# A minibinder on the YchJ surface, mutation by mutation

## The surface and the starting binder

The target is YchJ, a UPF0225 protein. The face covered by the binder mixes two kinds of chemistry: a greasy centre of aromatic and aliphatic side chains, and a rim carrying both acidic and basic groups. A 64-residue minibinder lies across it, using a long N-terminal loop and two helices. The structures and outcomes below are all a prediction model's reading of the interface; none was measured in a lab.

Target sequence: MSQPCPCGSADEYSLCCGRIVSGERVAPDPSHLMRSRYCAFVMKDADYLIKSWHPTCNAAAFRDDIIAGFANTRWLGLTIFEHTWSEAENTGYVSFIARFSEQGKNGAIIERSRFIKENGQWYYIDGTRPQLGRNDPCPCGSGKKFKKCCGQ

Starting binder, the first reference: QEEAEFFSKVVLMIFAFPATEEEFLEYLDEQYGNRLSSKKAKKKYKKEKKKYLKKYRRIKKKQQ

Structure prediction before any mutation:
């Protein structure tokens, strides 16, 4: 049965990130990989999170910790506000806000994530804090300043 | 409850894996450590933080 893709696209999950998570479709760019990884957190798919992380990062070492942590987080939405990438250089960056609730308290993950392409596939590597002014409009679209919204 | 919250923060780190050790430690403090109020919880956090720092360092070593 249909359900909206958690990544925030207008498409159904099975026609959107679901095809990437299942392996039916290869993520065509870092933005699609990021969206699929967010969906894997929502769907509690530890194996997809591990295989989509670059092999040198050995995400398998965190497998039990990933599974143990899934129960405590309710995901509220994903906003991507920067996507730059180069097919020629096999590198890309995605800046995002992933909102969540934990035990009735709202929080956000905010990162400028780095990706590389190897053997026709994009992989997640790591990230840094994106450059956001505290008084800028929050990228999530709430209409509030960043410092009073996702930057708290 | 606090133990489950800490594991949840580790999962969030897998989602958003910090590029440097400094960012990793700041992330743990911001998302979890700075919200703790009891001495018992803070002491346990320091033990868990050390465990996950060791895992973080292992991953970064393999990337070099």
């Amino acid at each position: 049965m249909s359900q909206p893709c958690p990544c925030g696209s207008a498409d159904e999950y099975s026609l959107c990130c679901g095809r990437i998570v299942s392996g039916e479709r290869v993520a065509p760019d870092p933005s699609h990989l990021m969206r699929s990884r967010y969906c894997a957190f929502v769907m509690k798919d530890a194996d997809y999170l591990i295989k989509s992380w670059h092999p040198t990062c050995n995400a398998a070492a965190f497998r039990d910790d990933i599974i143990a942590g899934f129960a405590n987080t309710r995901w509220l939405g994903l906003t991507i506000f920067e996507h730059t990438w180069s097919e020629a250089e096999n590198t890309g960056y995605v800046s995002f806000i992933a909102r969540f609730s934990e035990q009735g308290k709202n929080g956000a993950i905010i990162e400028r994530s780095r990706f590389i392409k190897e053997n026709g596939q994009w992989y997640y590597i790591d990230g840094t804090r994106p450059q956001l002014g505290r008084n800028d409009p929050c990228p999530c679209g709430s209409g509030k300043k960043f410092k009073k919204c996702c930057g708290q | 409850q606090e133990e489950a919250e800490f594991f949840s923060k580790v999962v969030l780190m897998i989602f958003a894996f910090p590029a440097t050790e400094e960012e990793f430690l700041e992330y743990l403090d911001e998302q979890y450590g700075n919200r703790l109020s009891s001495k018992k919880a803070k002491k346990k956090y320091k033990k868990e933080k050390k465990k996950y720092l060791k895992k973080y360092r292992r991953i970064k070593k393999k990337q070099q």

In the starting model, binder loop residues L12, I14, F15 and F17 cover the target's greasy centre, which includes W53, W75, F96 and I109. Helix 1 reaches the target's R129 through E30, while helix 2 lies near C57, F62 and D65. Each mutant below is compared with the current reference, which changes only when a mutant is predicted to bind better.

## The loop's greasy centre

The first mutant is I14Y + P18L, both in the binder's loop. Think of the pair as a neutral edit for predicted binding. In the reference, I14 packs against W53, F62 and I66 of the target, while P18 only grazes E111, D126 and G127. The model places neither new side chain with confidence, so the contacts cannot explain the tie. The reference stays.

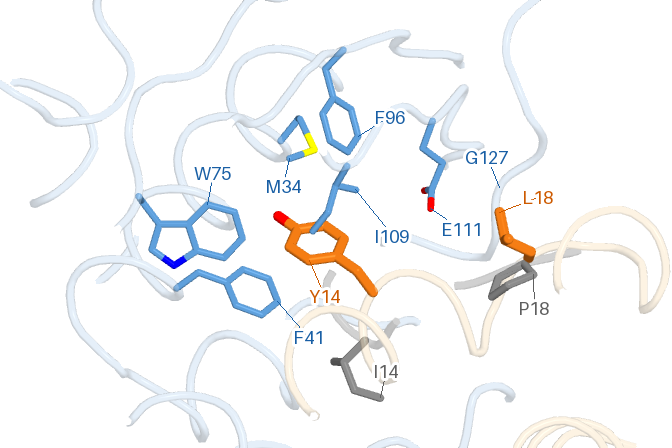
Close-up of I14Y + P18L, with the old side chains in gray, the new ones in orange and target residues, including M34, F41, W75 and I109, in blue. In every panel, a dashed line is a polar contact in that particular model; the text goes by what most predictions agree on, which may be fewer bonds.

The next mutation, F15A, is in the same loop. The short version for F15A: likely no change in binding. That is surprising on paper, because F15 touches seven target residues: M34, Y38, F41, W75, F96, A98 and I109. Alanine gives up the whole aromatic ring, and its own position is uncertain in the model. Nothing in the contacts accounts for the result, and the reference keeps F15.

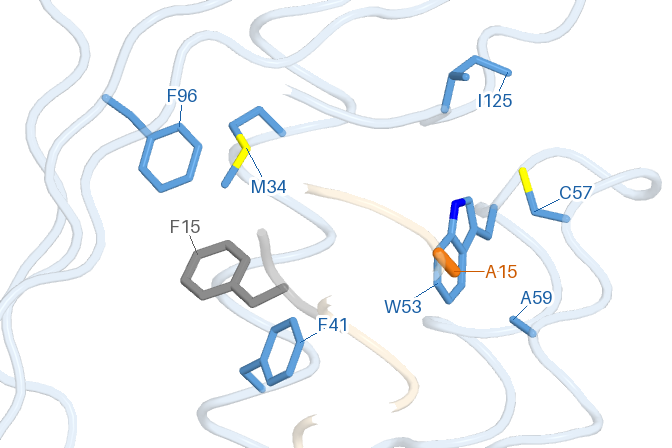
Close-up of F15A, with the mutant laid onto the earlier design's pose near target residues M34, F41, W53 and F96.

## Polar positions on the two helices

Q31R changes a residue on helix 1. With Q31R, predicted binding holds steady versus the reference. Q31 has no lasting target contact, whereas R31 packs against F100 of the target. One added contact of this kind seems to count for little here. The reference is unchanged.

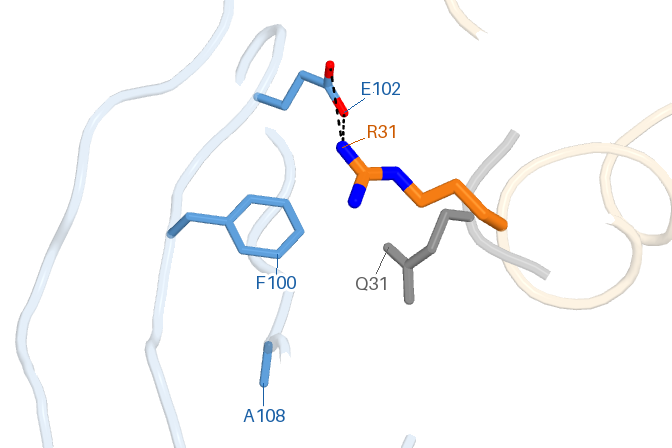
Close-up of Q31R near target residues F100, E102 and A108.

K62H sits near the end of helix 2. Note re K62H: it leaves predicted affinity for the target as is. Both K62 and H62 make only light contact with the target's T56 and N58, which may be why little changes. Elsewhere, the binder's I14 loses its packing on F62. The reference stays.

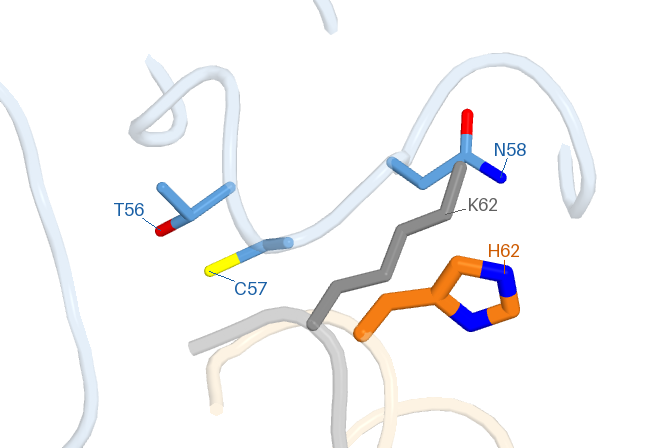
Close-up of K62H near target residues T56, C57 and N58.

## The E102 edge and the R129 corner

E5D is a mutation near the start of the binder's loop. Swap in E5D and the binder is predicted to bind just like the reference. E5 brushes the target's E102, and D5 sits close to that same acid with the same negative charge. The likely reason for the tie is that one acid has simply replaced another. Binder residue Q63 also gains packing on T56, with no visible benefit. The reference keeps E5.

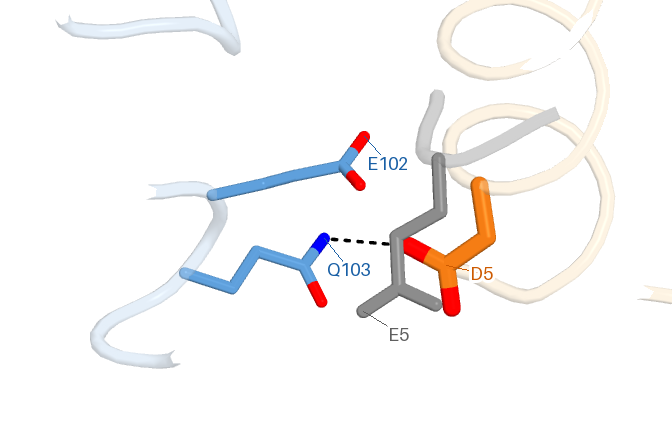
Close-up of E5D near target residues E102 and Q103.

E23H is on helix 1. Think of E23H as a neutral edit for predicted binding. E23 packs on the target's T128; H23 packs on both T128 and R129. The binder's Q31 side chain also gains a hydrogen bond to the backbone of A108. Against that, F17 loses D126, K55 loses F62 and I59 loses C57. The gains and losses may roughly cancel. The reference stays.

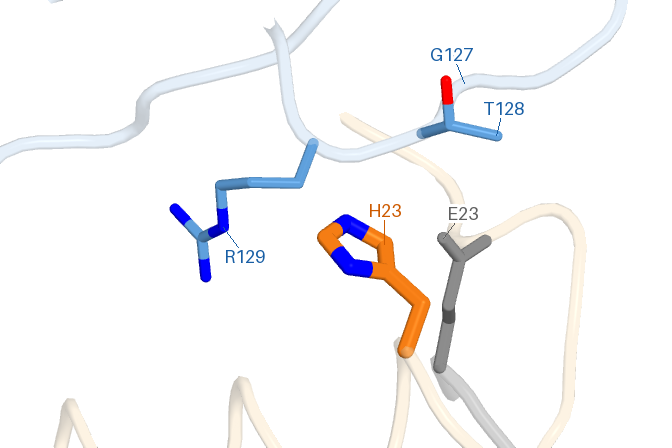
Close-up of E23H near target residues G127, T128 and R129.

E5A returns to the loop position beside E102. The short version for E5A: likely no change in binding. Alanine removes the negative charge, yet A5 only skims E102 and Q103. This suggests that removing the charge is not enough by itself to help. The reference is unchanged.

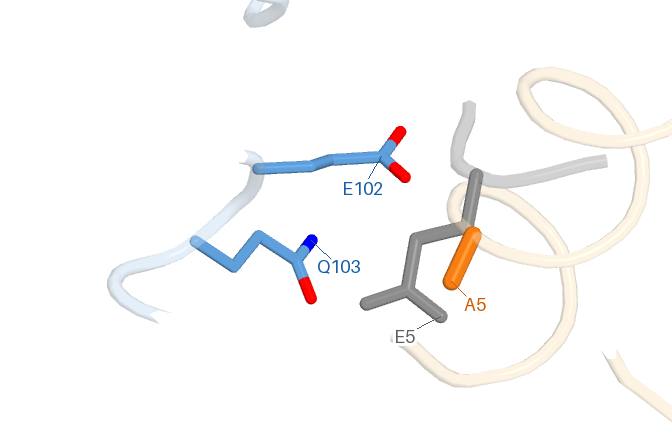
Close-up of E5A near target residues E102 and Q103.

The next mutant, F7R + S8W, alters two neighbouring loop residues. With F7R + S8W, predicted binding holds steady versus the reference. F7 lightly touches the target's D65, and S8 hydrogen-bonds to E102. Neither R7 nor W8 keeps a steady target contact, so a real interaction disappears without a predicted penalty. The contacts do not explain why. The reference stays.

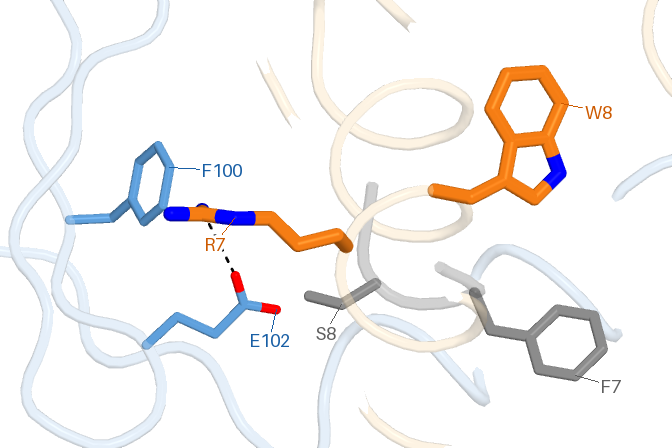
Close-up of F7R + S8W, with the old binder laid onto the new pose near target residues F100 and E102.

## The loop over G69 and I109

L12V trims a greasy loop residue. Note re L12V: it leaves predicted affinity for the target as is. L12 packs on W75, F100 and I109, and the shorter V12 keeps only I109. The binder's E26 gains a salt bridge with R129, while F17, K55 and I59 lose D126, F62 and C57 respectively. Valine is still nonpolar, which may soften the loss of size. The reference keeps L12.

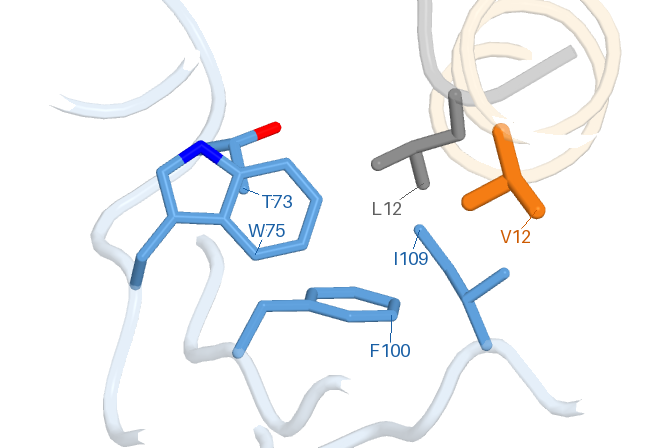
Close-up of L12V near target residues T73, W75, F100 and I109.

V11Y + P18Q is another pair of loop mutations. Swap in V11Y + P18Q and the binder ends up a weaker one, by prediction. V11 packs on the target's G69, and P18 grazes E111, D126 and G127. The model is unsure where either new side chain goes. Tyrosine is much larger than valine and may fit poorly there, but the two mutations came together, so neither can be blamed alone. The reference stays.

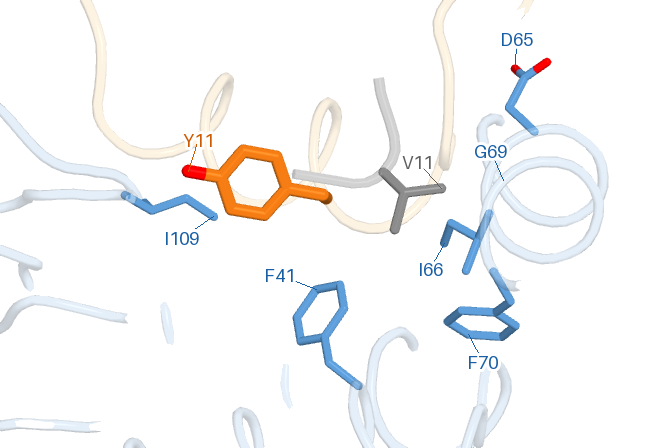
Close-up of V11Y, with the mutant laid onto the earlier design's pose near target residues D65, I66, G69 and I109.

## The C57 and F62 patch

Q63M is at the end of helix 2. Think of Q63M as a predicted upgrade to binding. Q63 packs on the target's C57; M63 packs on both C57 and F62. Methionine's flexible, nonpolar side chain plausibly suits this patch better than glutamine's polar one.

Other contacts shift too. On helix 1, E23 gains a hydrogen bond to the backbone of R129, and E26 gains packing and a salt bridge with R129. F15, F17 and K55 lose W75, D126 and F62 respectively. Q63M is carried forward, so the reference now has M63.

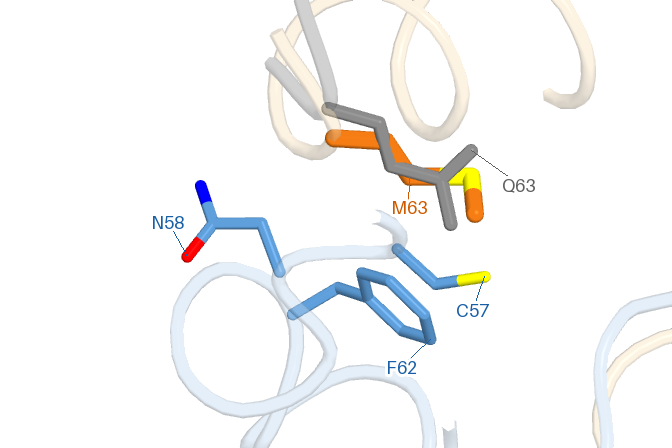
Close-up of Q63M, with the old binder laid onto the new pose near target residues C57, N58 and F62.

## The loop beside E111 and Y124

L12A + A16N changes two loop residues in the new reference. The short version for L12A + A16N: likely worse binding. L12 packs on W75, F100 and I109, and A16 packs on E111. Neither replacement is confidently positioned. A12 is smaller and N16 more polar, and either change could hurt; this pair cannot say which matters. The reference stays.

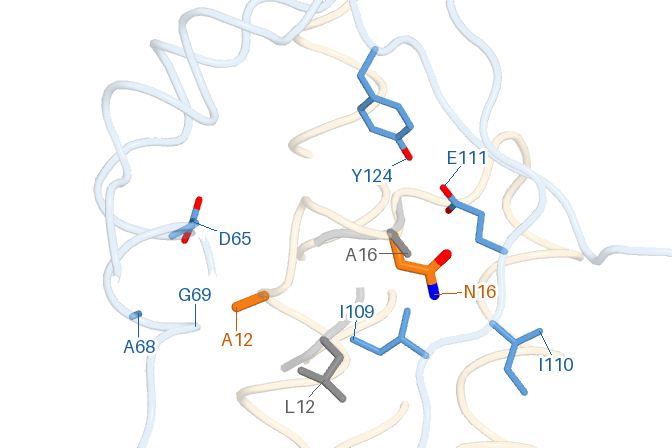
Close-up of L12A + A16N near target residues G69, I109, E111 and Y124.

F17Y is one position further along. With F17Y, predicted binding deteriorates versus the reference. F17's ring packs on the target's W53, while its backbone hydrogen-bonds to E111, Y124 and G127. Tyrosine adds a polar hydroxyl to an otherwise similar ring, which may not suit this spot, though Y17 has no reliable placement to check. The reference keeps F17.

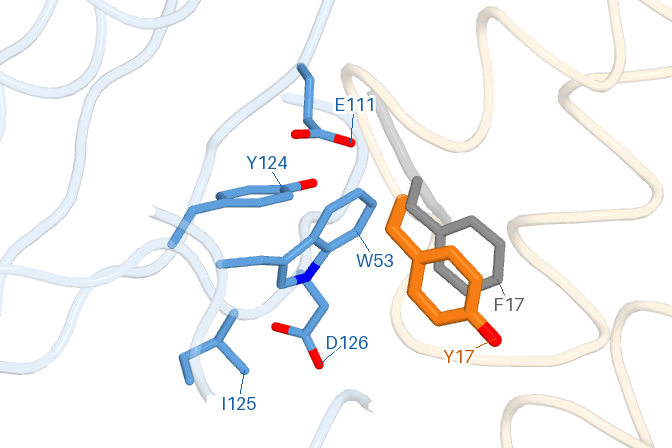
Close-up of F17Y near target residues W53, E111, Y124 and D126.

## The loop turn and the end of helix 2

P18Q + M63S joins a loop mutation to one on helix 2. Note re P18Q + M63S: it weakens predicted affinity for the target by a large margin. P18 only grazes E111 and G127, whereas M63 packs on C57 and F62. Serine is short and polar, so losing methionine's nonpolar bulk is a plausible cause. Still, both new side chains are poorly resolved in the model, and P18Q may share the cost. The reference stays.

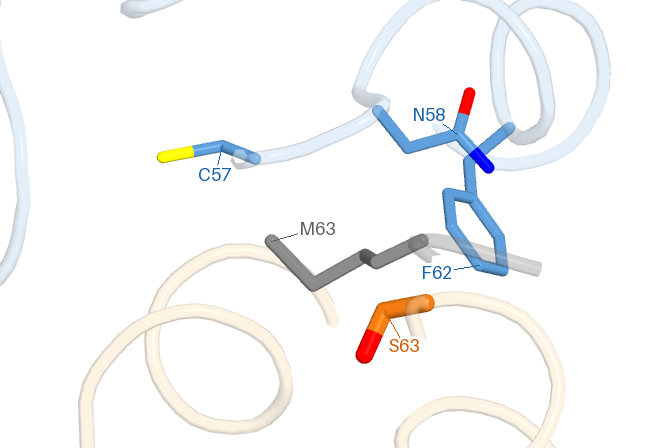
Close-up of M63S near target residues C57, N58 and F62.

## The binder's N-terminal stretch

E5H revisits position 5, now alongside M63. Swap in E5H and the binder ends up a far stronger one, by prediction. E5 has no steady target contact in this reference, while H5 packs on the target's K105. Since E5A also removed the acid without changing the earlier prediction, the new side chain's contact may matter more than the lost charge, although E5A was tried before M63 arrived.

Elsewhere, E23 gains a salt bridge with R129, while V11 loses G69 and L12 loses F100. E5H is carried forward, so the reference now has H5 and M63.

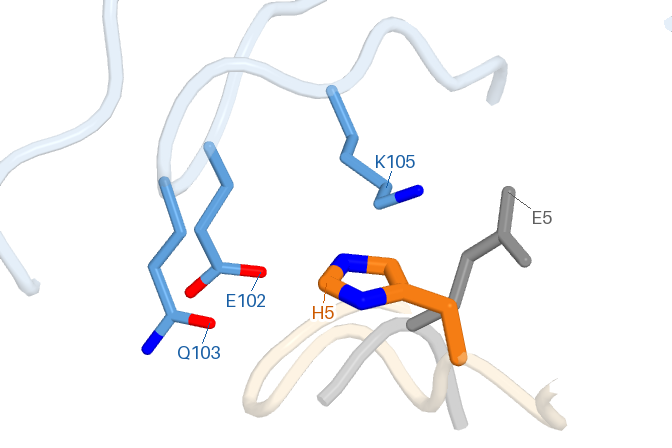
Close-up of E5H near target residues E102, Q103 and K105.

## From E111 to R129

A19T + Y27E pairs a loop mutation with one on helix 1. Think of A19T + Y27E as a predicted downgrade to binding. T19 keeps A19's packing on D126 and its backbone hydrogen bond with G127, and its side chain adds hydrogen bonds to D126 and to the backbone of G127. Y27 merely skims A108, I109, I110 and R129; E27 forms a salt bridge with R129.

Meanwhile E23 loses its salt bridge with R129, and E26 loses its packing there. Perhaps the acids compete for one arginine, but the two mutations are not separated. The reference stays.

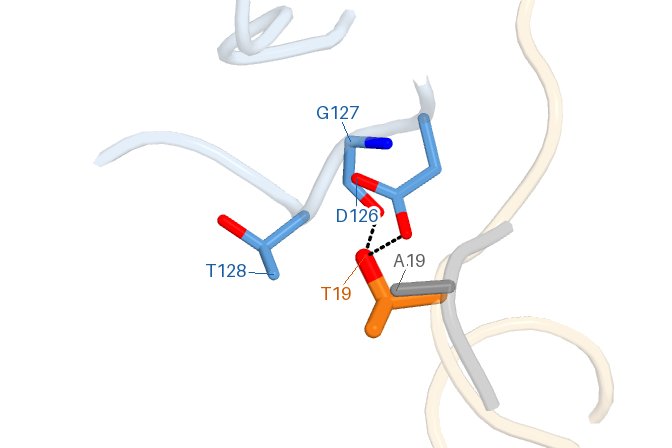
Close-up of A19T near target residues D126, G127 and T128.

A16N now appears alone, in the loop. The short version for A16N: likely much worse binding. N16 still packs on E111, just as A16 does, so the local contact hardly explains the drop. Asparagine is larger and more polar than alanine, which may be unwelcome here. Farther away, E23 loses its salt bridge with R129, E26 loses its packing on R129, and R35 gains packing on Q152. The reference keeps A16.

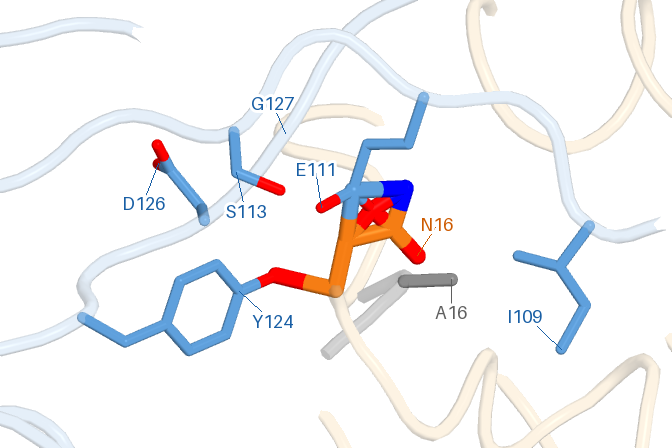
Close-up of A16N near target residues I109, E111, Y124 and G127.

## The G69 backbone and the R129 side chain

V10T + E30D changes one loop residue and one on helix 1. With V10T + E30D, predicted binding improves on the reference by a large margin. V10 has no steady target contact; T10 packs on G69, and its side chain hydrogen-bonds to the G69 backbone. Threonine's hydroxyl makes that bond possible where valine has none to offer.

D30 keeps E30's salt bridge with R129 but not its packing. V11 gains packing on W75 and E102. The improvement belongs to the pair, since neither mutation was tried alone. Both are carried forward.

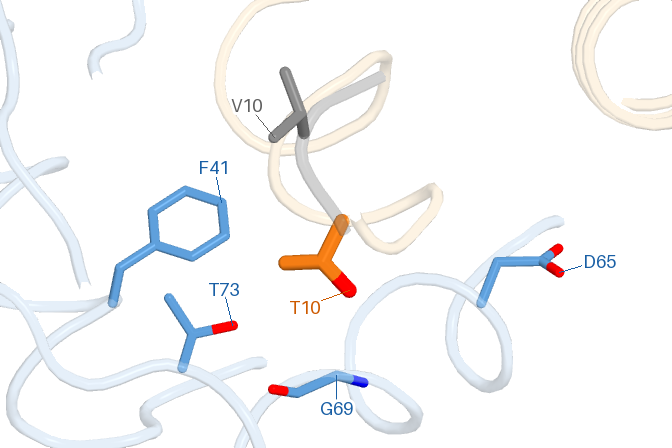
Close-up of V10T, with the old binder laid onto the new pose near target residues F41, D65, G69 and T73.

This last reference is the best design overall. It carries E5H, V10T, E30D and Q63M, is predicted to bind far better than the starting binder, and has a confidently modelled interface.

Final binder: QEEAHFFSKTVLMIFAFPATEEEFLEYLDDQYGNRLSSKKAKKKYKKEKKKYLKKYRRIKKKMQ

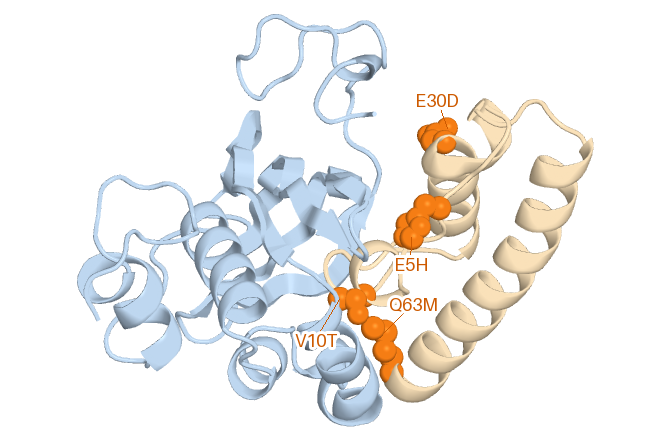
The whole final complex, with the target in pale blue, the binder in pale orange and the side chains that differ from the start shown as orange spheres.

## What this target wants from a binder

Across the target's greasy centre, the predictions favor nonpolar loop residues. In the final model, V11, I14, F15 and F17 cover W53, W75, F96, I109 and their neighbours. F17 should stay phenylalanine, since tyrosine is predicted to weaken binding. F15 makes the broadest contact, yet F15A left the starting prediction unchanged, so its importance remains open. V12 was tolerated in place of L12; the effect of A12 is unresolved.

Position 16 favors small alanine, and asparagine is best avoided: the prediction fell when it was tried alone and when it was joined to L12A. Position 63 favors a long, nonpolar side chain over C57 and F62. Methionine was predicted to beat glutamine, and the pair containing serine did badly, with P18Q as a possible contributor.

Near K105, the predictions favor histidine at position 5; aspartate and alanine brought nothing in the earlier background. Beside G69, threonine at position 10 offers a useful hydrogen bond, though its benefit was seen only together with E30D. A tyrosine at position 11 looks risky, but that mutant also carried P18Q.

The target's R129 attracts acids, and E23, E26 and D30 all form salt bridges with it in the final model. This is a preference rather than a strict rule, because E23H was neutral in the starting design. Adding another acid at position 27 is doubtful, with A19T clouding that result. The broad lesson is to match nonpolar side chains to the centre and acids to R129, and to remember that a new contact does not by itself guarantee a better prediction.